# Editing a minibinder against a grass GDSL esterase/lipase

The target is a GDSL esterase/lipase from Poaceae.

Target sequence: MSVIPLWKQVEYFREYKRRLAAHLGAAEAEGVVSDAVYAISVGTNDFIENYFAGTTRRYLQFGVGEYTDFLVGLARGLLVELYGLGARKVAFTGLAAAGCLPLVRARRMMLCAEEYNAAARAFNDALRGMVAELADDLPGAHLRFADVYDFFADILGDPARYGKLYR

Starting binder: MKFDGVIDLGELFGRESLAEAQEELYERNPEARELAEKMPAITERILDWLEEQFPGSRHVIVLSSN

Structure prediction before any mutation:
């Protein structure tokens, strides 16, 4: 199980573009690609498994800050690659409250693992900063950070259970 | 108000039999089923937010790591 299978997503996107151009012609396909909204999601389970518990033992190789920087660097490369392929409207989603996911809670007597939630929030902060930086640096790009951490609590109506700070 | 289409690149090009594994997960973990039942509402709020951020766009393309 890979930390980031995002290179596979880029391969899928290249094939999608190829099929679109075959169907619509190159000019129209380019227009469809630039007008679409790209929603990018990093799997919360993959984050937990690869850093804290996984067979890769990333916590033995990195502090949480170093691991965050490494992953944000990979995410930055993905955004630049998608931009080079014609994407212009991108929302990069953050992590949910990973310590409050059902499988994590089941392992911990139904209690949220706050160390996982803290790591998710730190990753989200760094990702938000990277997205804002690229939004300034890439001509014609419209990049947004989607704070899924807050969406979970707002929609589910249980902020304490799902890690959302009370407002 | 809705996008005309939502395309998940993993679903489009990936092949896997998730239904059986997913149901087995839910039987062993009732709270995972509860969360899965709420995912449509979460997805709807995300799509509403995307329409707000990118007015006029017709399609969403999803890139997800799993």

All structures and effects on binding described here come from a prediction model, not from laboratory measurement.

## 1. L9I+S17E

Binder Leu9, in helix 1, rests against target Tyr12, Phe13 and Tyr16, while binder Ser17, in helix 2, has no steady partner. What do isoleucine and glutamate do here?

Result: Predicted affinity rises sharply, and this variant becomes the incumbent. Ile9 keeps the same aromatic neighbours, and Glu17 forms a salt bridge with target Lys8. Binder Leu12 and Leu18 also reach target Tyr16 and Ile4, respectively. Charge pairing, better-seated helices or both may explain the gain.

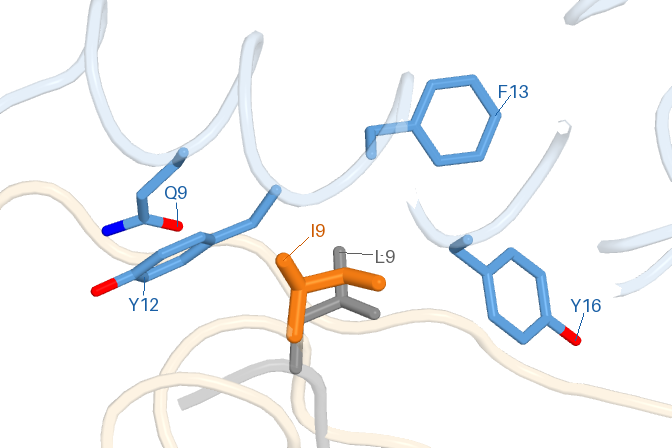
L9I is shown with the old side chain gray, the new one orange, and target Gln9, Tyr12, Phe13 and Tyr16 blue. In every panel, a dashed line is a polar contact in that particular model; a bond that most other predictions lack is treated as absent in the text.

## 2. E37A+W49K+L63F

In binder helix 3, Glu37 has no lasting contact and Trp49 covers target Arg144, Phe145, Ala146 and Phe151. Binder Leu63, in strand 2, touches target Gln9 and Leu82. How does this combination fare?

Result: Computed binding goes down. Ala37 stays unengaged, Lys49 retains only target Ala146, and Phe63 adds target Phe13, Tyr38 and Ile40. With packing lost at one site and gained at another, no single cause stands out.

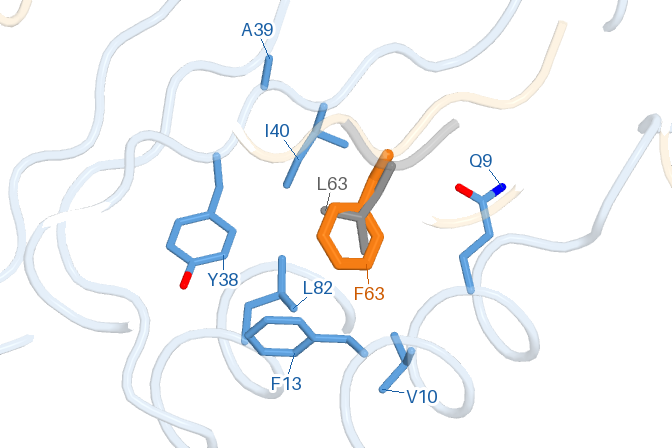
L63F appears among target Gln9, Phe13, Tyr38, Ile40 and Leu82.

## 3. F13D+L63Y

Binder Phe13, in helix 1, lies against target Tyr12, Glu15, Tyr16 and Arg19, and binder Leu63 meets target Gln9 and Leu82. What follows from more polar replacements?

Result: The variant underperforms in silico. The binder shifts, and Asp13 holds no steady contact, although Tyr63 adds target Phe13, Ile40 and Leu78. A short acid is probably a poor substitute for a ring beside the target's tyrosines and acidic Glu15.

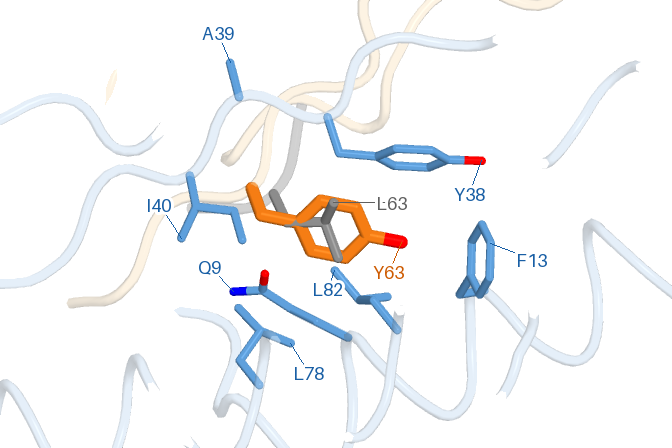
L63Y is shown with target Gln9, Phe13, Ile40, Leu78 and Leu82.

## 4. L35I+I42L+N66Q

In binder helix 3, Leu35 and Ile42 share target Phe152, and Ile42 also touches target Ile155. The binder's terminal Asn66 only grazes the target's N-terminus and Gly43 to Asp46. Do conservative edits matter?

Result: Predicted affinity decreases. Both helix positions keep their partners, Leu42 adds target Phe151, and Gln66 remains marginal. However, binder Glu31 loses target Phe52 and Arg107, suggesting that small changes of shape disturb neighbouring contacts.

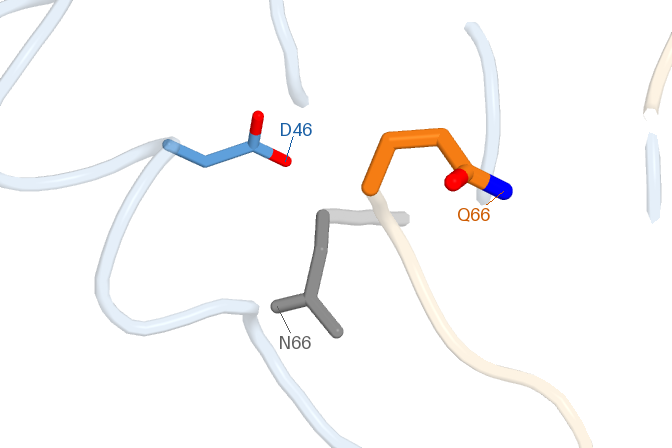
N66Q appears near target Asp46, with the old binder laid onto the new pose.

## 5. F13L+L63A

Binder Phe13 contacts target Tyr12, Glu15, Tyr16 and Arg19, and binder Leu63 contacts target Gln9 and Leu82. What happens when both shrink?

Result: Predicted affinity falls steeply. Leu13 reaches only target Tyr12 and Glu15. Ala63 loses its side-chain packing but keeps backbone hydrogen bonds to target Ala39 and Ser41. Strand pairing apparently cannot make up for reduced hydrophobic cover at one or both sites.

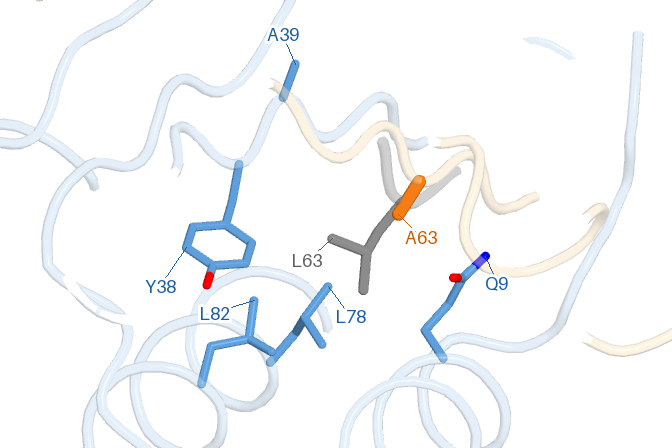
L63A is shown beside target Gln9, Ala39, Leu78 and Leu82.

## 6. E31R+I46D

In helix 3, binder Glu31 touches target Phe52 and Val104 and pairs with target Arg107. Binder Ile46 sits against target Thr93, Val148 and Phe151. What comes of reversing one charge and introducing another?

Result: The pair is predicted to diminish binding. Neither new residue keeps a steady contact. Arginine may be repelled by target Arg107, while aspartate would be costly to bury against a largely nonpolar patch.

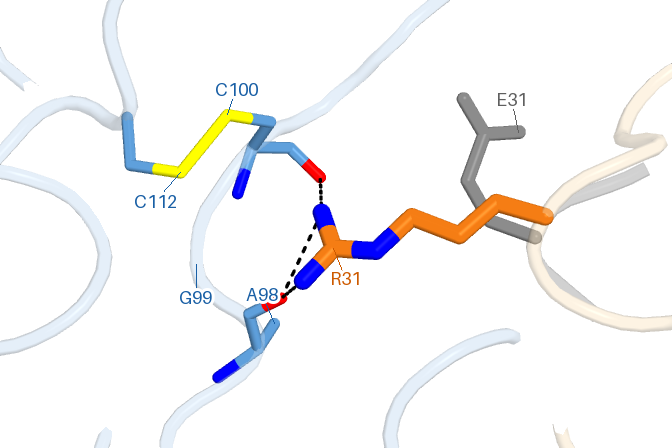
E31R is shown with target Ala98, Gly99, Cys100 and Cys112, with the old binder overlaid on the new pose.

## 7. S57N+N66H

Binder Ser57, in a loop, hydrogen-bonds to target Lys89 and the backbone of target Asp35, whereas binder Asn66 makes only glancing contacts. How do larger polar residues compare?

Result: Computed binding goes down. Asn57 touches target Val37 but makes neither hydrogen bond, and His66 leans on target Val3. The added packing may not repay the lost polar contacts.

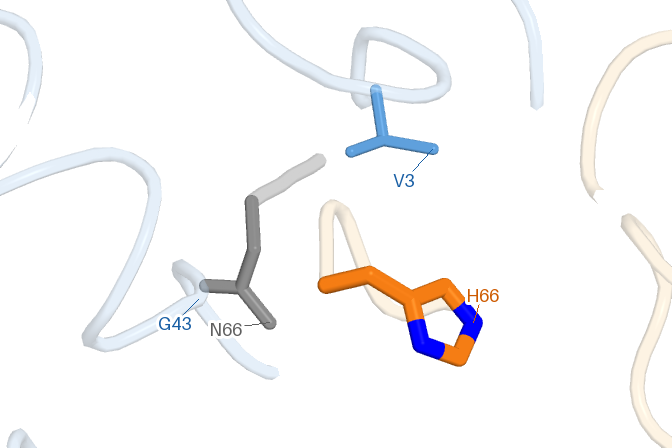
N66H appears with target Val3 and Gly43, with the old binder laid onto the new pose.

## 8. F3Y+F13L+Q53T

Binder Phe3, in a loop, touches target Val37, and binder Phe13 covers the patch around target Tyr12 and Tyr16. In helix 3, binder Gln53 hydrogen-bonds to target Arg144. What does replacing all three do?

Result: Predicted affinity falls. The binder moves, leaving Tyr3 and Leu13 without stable partners, and Thr53 touches target Arg144 without the hydrogen bond. Losing the ring at binder position 13 is a plausible contributor, though that edit is not isolated.

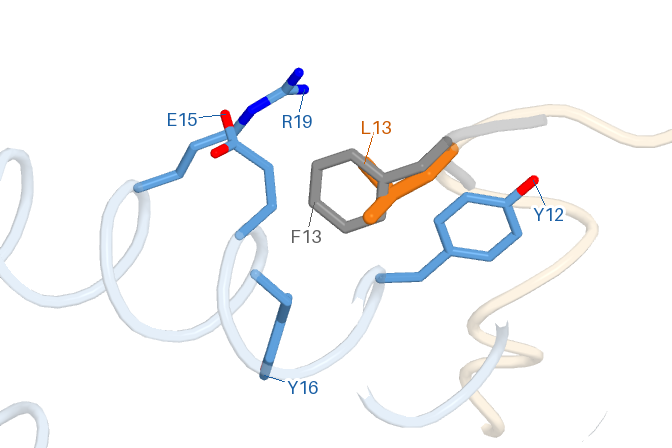
F13L is shown with target Tyr12, Glu15, Tyr16 and Arg19.

## 9. L25T+S64M+S65Y

Binder Leu25, in helix 2, meets target Asn45 and Glu49. Near the binder's C-terminus, Ser64 and Ser65 hydrogen-bond through their backbones to target Gln9 and Ser41, and Ser65 touches target Leu6. What if the leucine shrinks and both serines grow?

Result: This variant underperforms in silico. Met64 keeps its backbone bond and Tyr65 adds target Pro5, Val42 and Leu74, but Thr25 merely brushes target Glu49. Binder Glu17 also loses its salt bridge, so losses along helix 2 may outweigh the new packing.

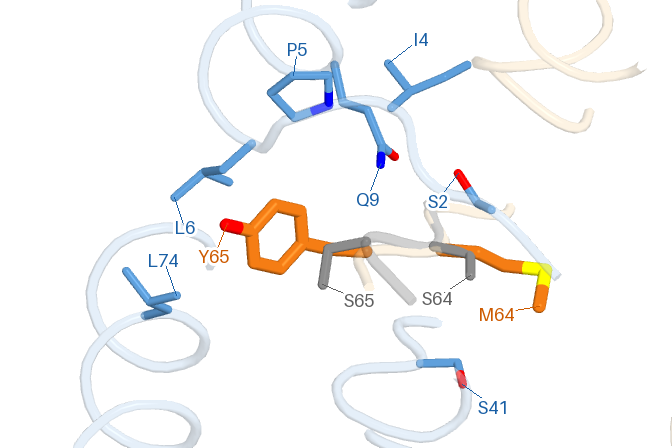
S65Y and S64M appear with target Pro5, Leu6, Gln9, Ser41 and Leu74.

## 10. I9D+A21M+L63F

Binder Ile9 nestles among target Tyr12, Phe13 and Tyr16. Binder Ala21, in helix 2, skims target Val3, and binder Leu63 meets target Gln9 and Leu82. How do an acid and two larger hydrophobic residues fare?

Result: Predicted affinity decreases greatly. Asp9 leaves the aromatic patch for target Ser2 and Ile4, and binder Phe13 loses target Glu15, Tyr16 and Arg19. Met21 engages target Val3, and Phe63 broadens its packing. The likeliest cause is a charge unseating the hydrophobic face of helix 1.

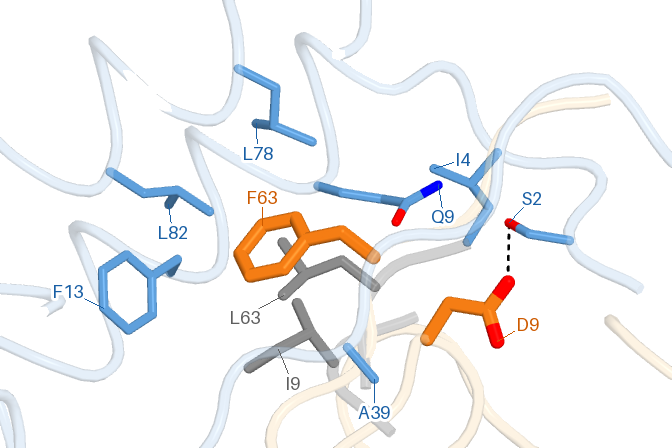
L63F and I9D are shown with target Ser2, Ile4, Gln9, Phe13 and Leu82.

## 11. G10A+G14A+W49K

Binder Gly10, in helix 1, and Gly14, just beyond it, hardly reach target Tyr12, and Gly10 also skims target Ile4. Binder Trp49 covers target Arg144 to Ala146 and Phe151. What do two alanines and a lysine bring?

Result: Computed binding goes up, and all three edits enter the new incumbent. Ala10 rests on target Ile4 and Gln9, and Ala14 on target Tyr12, while Lys49 keeps only target Ala146. The methyl groups may fill gaps and stiffen the backbone. W49K also occurs in variant 2, so it may simply be tolerated here.

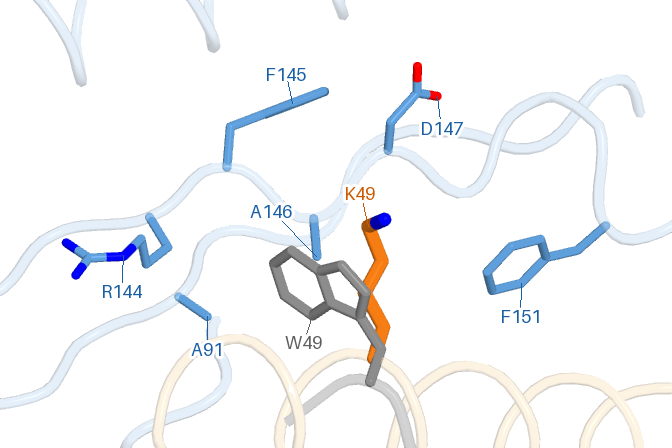
W49K appears beside target Arg144, Phe145, Ala146 and Phe151.

## 12. E20R+L63F

Binder Glu20, in helix 2, has no regular partner, and binder Leu63 touches target Gln9 and Leu82. What do a reversed charge and an added ring change?

Result: Predicted affinity is essentially unchanged, so the incumbent stays. Arg20 remains unengaged, and Phe63 adds target Phe13 and Leu78. The pocket seems to accept a ring without rewarding it, which points toward the other edits in variants 2 and 10.

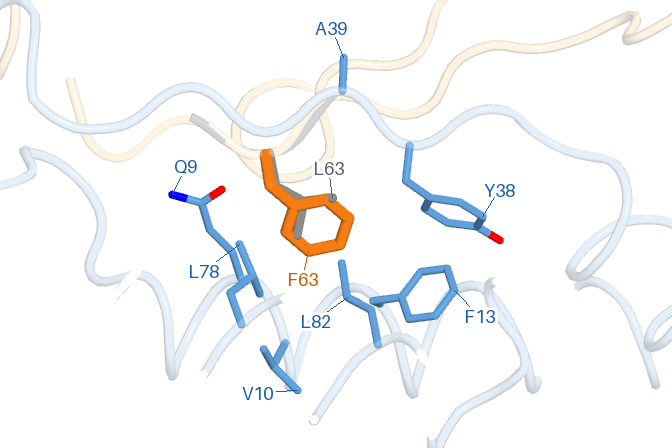
L63F is shown among target Gln9, Phe13, Leu78 and Leu82.

## 13. E31R+L35R+I46M

Binder Glu31 pairs with target Arg107 and touches target Phe52, Leu103 and Val104. Binder Leu35 meets target Ile48 and Phe152, and binder Ile46 meets target Val148 and Phe151. How does helix 3 take two arginines and a methionine?

Result: The edits are predicted to diminish binding. Arg35 forms a salt bridge with target Glu49, but binder Arg28 loses its own bridge to that residue. Met46 adds target Phe152. Arg31 sits near target Arg107, where repulsion plausibly contributes to the decline.

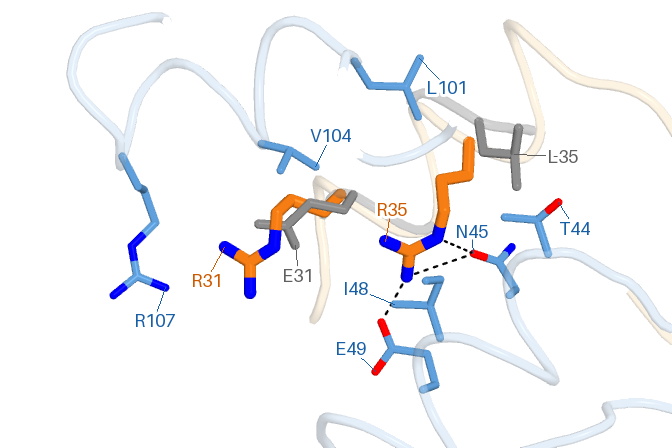
L35R and E31R appear with target Asn45, Ile48, Glu49, Val104 and Arg107.

## 14. E31R+L35R+R45E

Binder Glu31 pairs with target Arg107, and binder Leu35 touches target Ile48 and Phe152. Farther along helix 3, binder Arg45 lies on target Phe151 and pairs with target Asp154. What if the same two arginines come with an acid there?

Result: Computed binding goes down sharply. Neither arginine holds a contact, and Glu45 keeps only target Phe151. Reversing two complementary charges probably loosens the helix, though L35R may share responsibility.

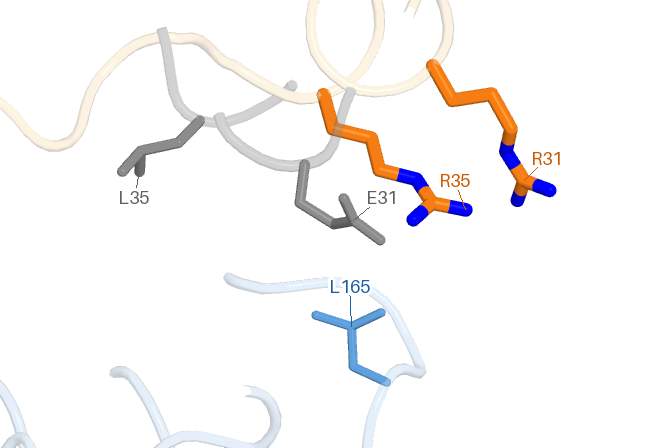
L35R and E31R are shown with target Leu165, with the old binder overlaid on the new pose.

## 15. L35E+R45Q+F54P

Binder Leu35 contacts target Ile48 and Phe152, and binder Arg45 pairs with target Asp154. In a loop, binder Phe54 sits among target Val37, Lys89, Val90, Ala91, His142 and Arg144. What is the effect of glutamate, glutamine and proline?

Result: Predicted affinity falls drastically. The binder cannot be placed reliably, so its new contacts are unknown. Removing two hydrophobic anchors and a charge pair together may leave too little to hold it.

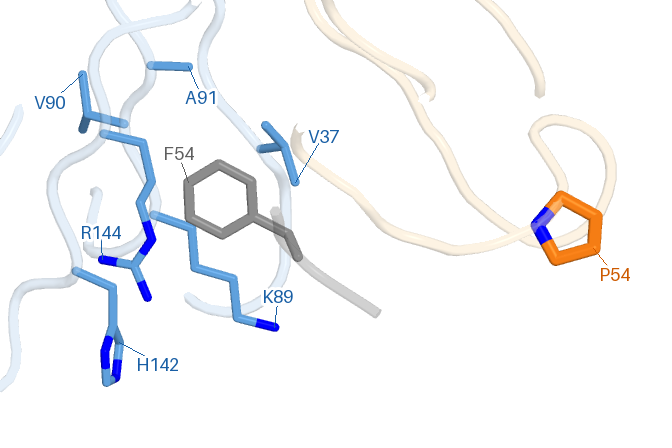
F54P is shown near target Val37, Lys89, His142 and Arg144, with the variant laid onto the earlier design's pose.

## 16. I9L+E17S

Binder Ile9 now touches target Gln9, Tyr12, Phe13 and Tyr16, and binder Glu17 rests on target Ile4. What happens when both revert to their starting residues?

Result: The variant underperforms in silico by a wide margin. Leu9 keeps the aromatic contacts, but Ser17 has no steady partner, and binder Ala10 loses target Ile4 and Gln9. The incumbent's Glu17 shows no salt bridge to target Lys8, so the pair's value may lie more in seating the helices than in that charge interaction.

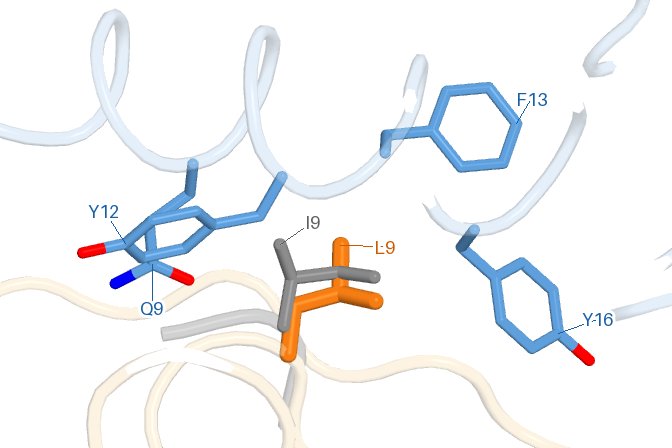
I9L appears with target Gln9, Tyr12, Phe13 and Tyr16.

## 17. E34V+N66L

Binder Glu34, in helix 3, lies along target Leu101, Pro102 and Leu103, hydrogen-bonding to the Leu103 backbone. Binder Asn66 now bonds through its backbone to target Val3 and Asn45. How do nonpolar replacements compare?

Result: Predicted affinity decreases, and the incumbent stands. Val34 touches only target Leu103, and Leu66 only target Val3. The hydrogen bonds at both positions disappear, which may explain the decline.

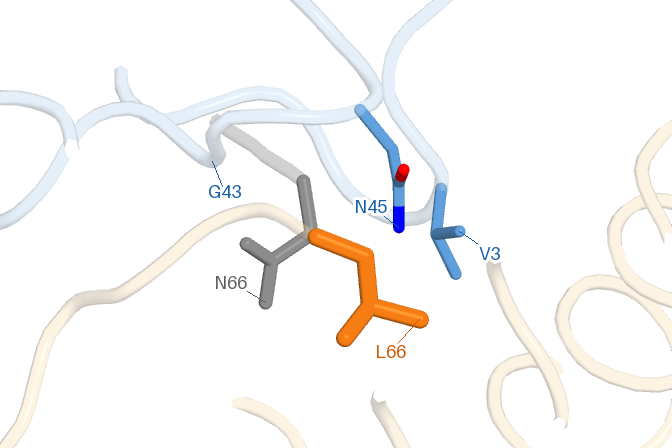
N66L is shown with target Val3, Gly43 and Asn45.

## What the predictions favor

The best design is variant 11, carrying L9I+G10A+G14A+S17E+W49K relative to the start. Its predicted affinity is far higher than the starting binder's, and its interface is modelled with confidence.

Final binder: MKFDGVIDIAELFAREELAEAQEELYERNPEARELAEKMPAITERILDKLEEQFPGSRHVIVLSSN

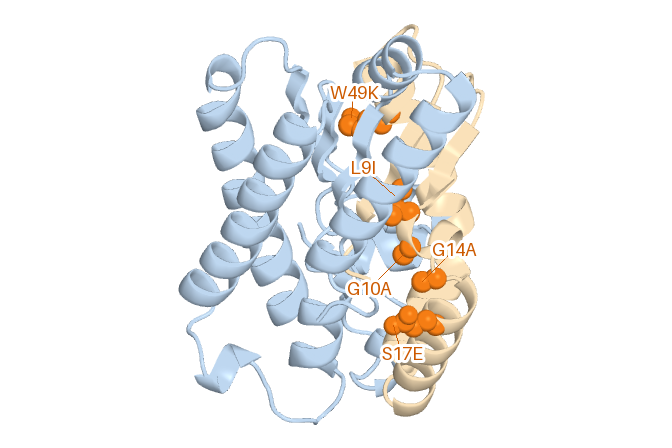
The final complex shows the target in pale blue and the binder in pale orange, with side chains that differ from the start as orange spheres.

Because every variant combines edits, preferences at single positions are inferences. Around target Tyr12, Phe13 and Tyr16, the predictions favor a close-fitting hydrophobic face: binder Ile9 and Phe13, with alanines at 10 and 14 and Glu17 alongside.

Along binder helix 3, they favor nonpolar Leu35, Ile42 and Ile46 against the patch around target Phe151 and Phe152. Binder Glu31 and Arg45 complement target Arg107 and Asp154, and binder Glu34 bonds to the target backbone. Binder position 49 appears not to need tryptophan.

Beyond that helix, the favored binder keeps aromatic Phe54, small polar Ser57, and backbone pairing with target Val37, Ala39 and Ser41. Leucine or phenylalanine suits binder position 63, and no variant replacing Asn66 helps.

The predictions argue against acids at the binder's hydrophobic anchors, smaller side chains at 13 and 63, and reversed charges at 31 and 45. Extra bulk elsewhere does not appear to compensate for those losses.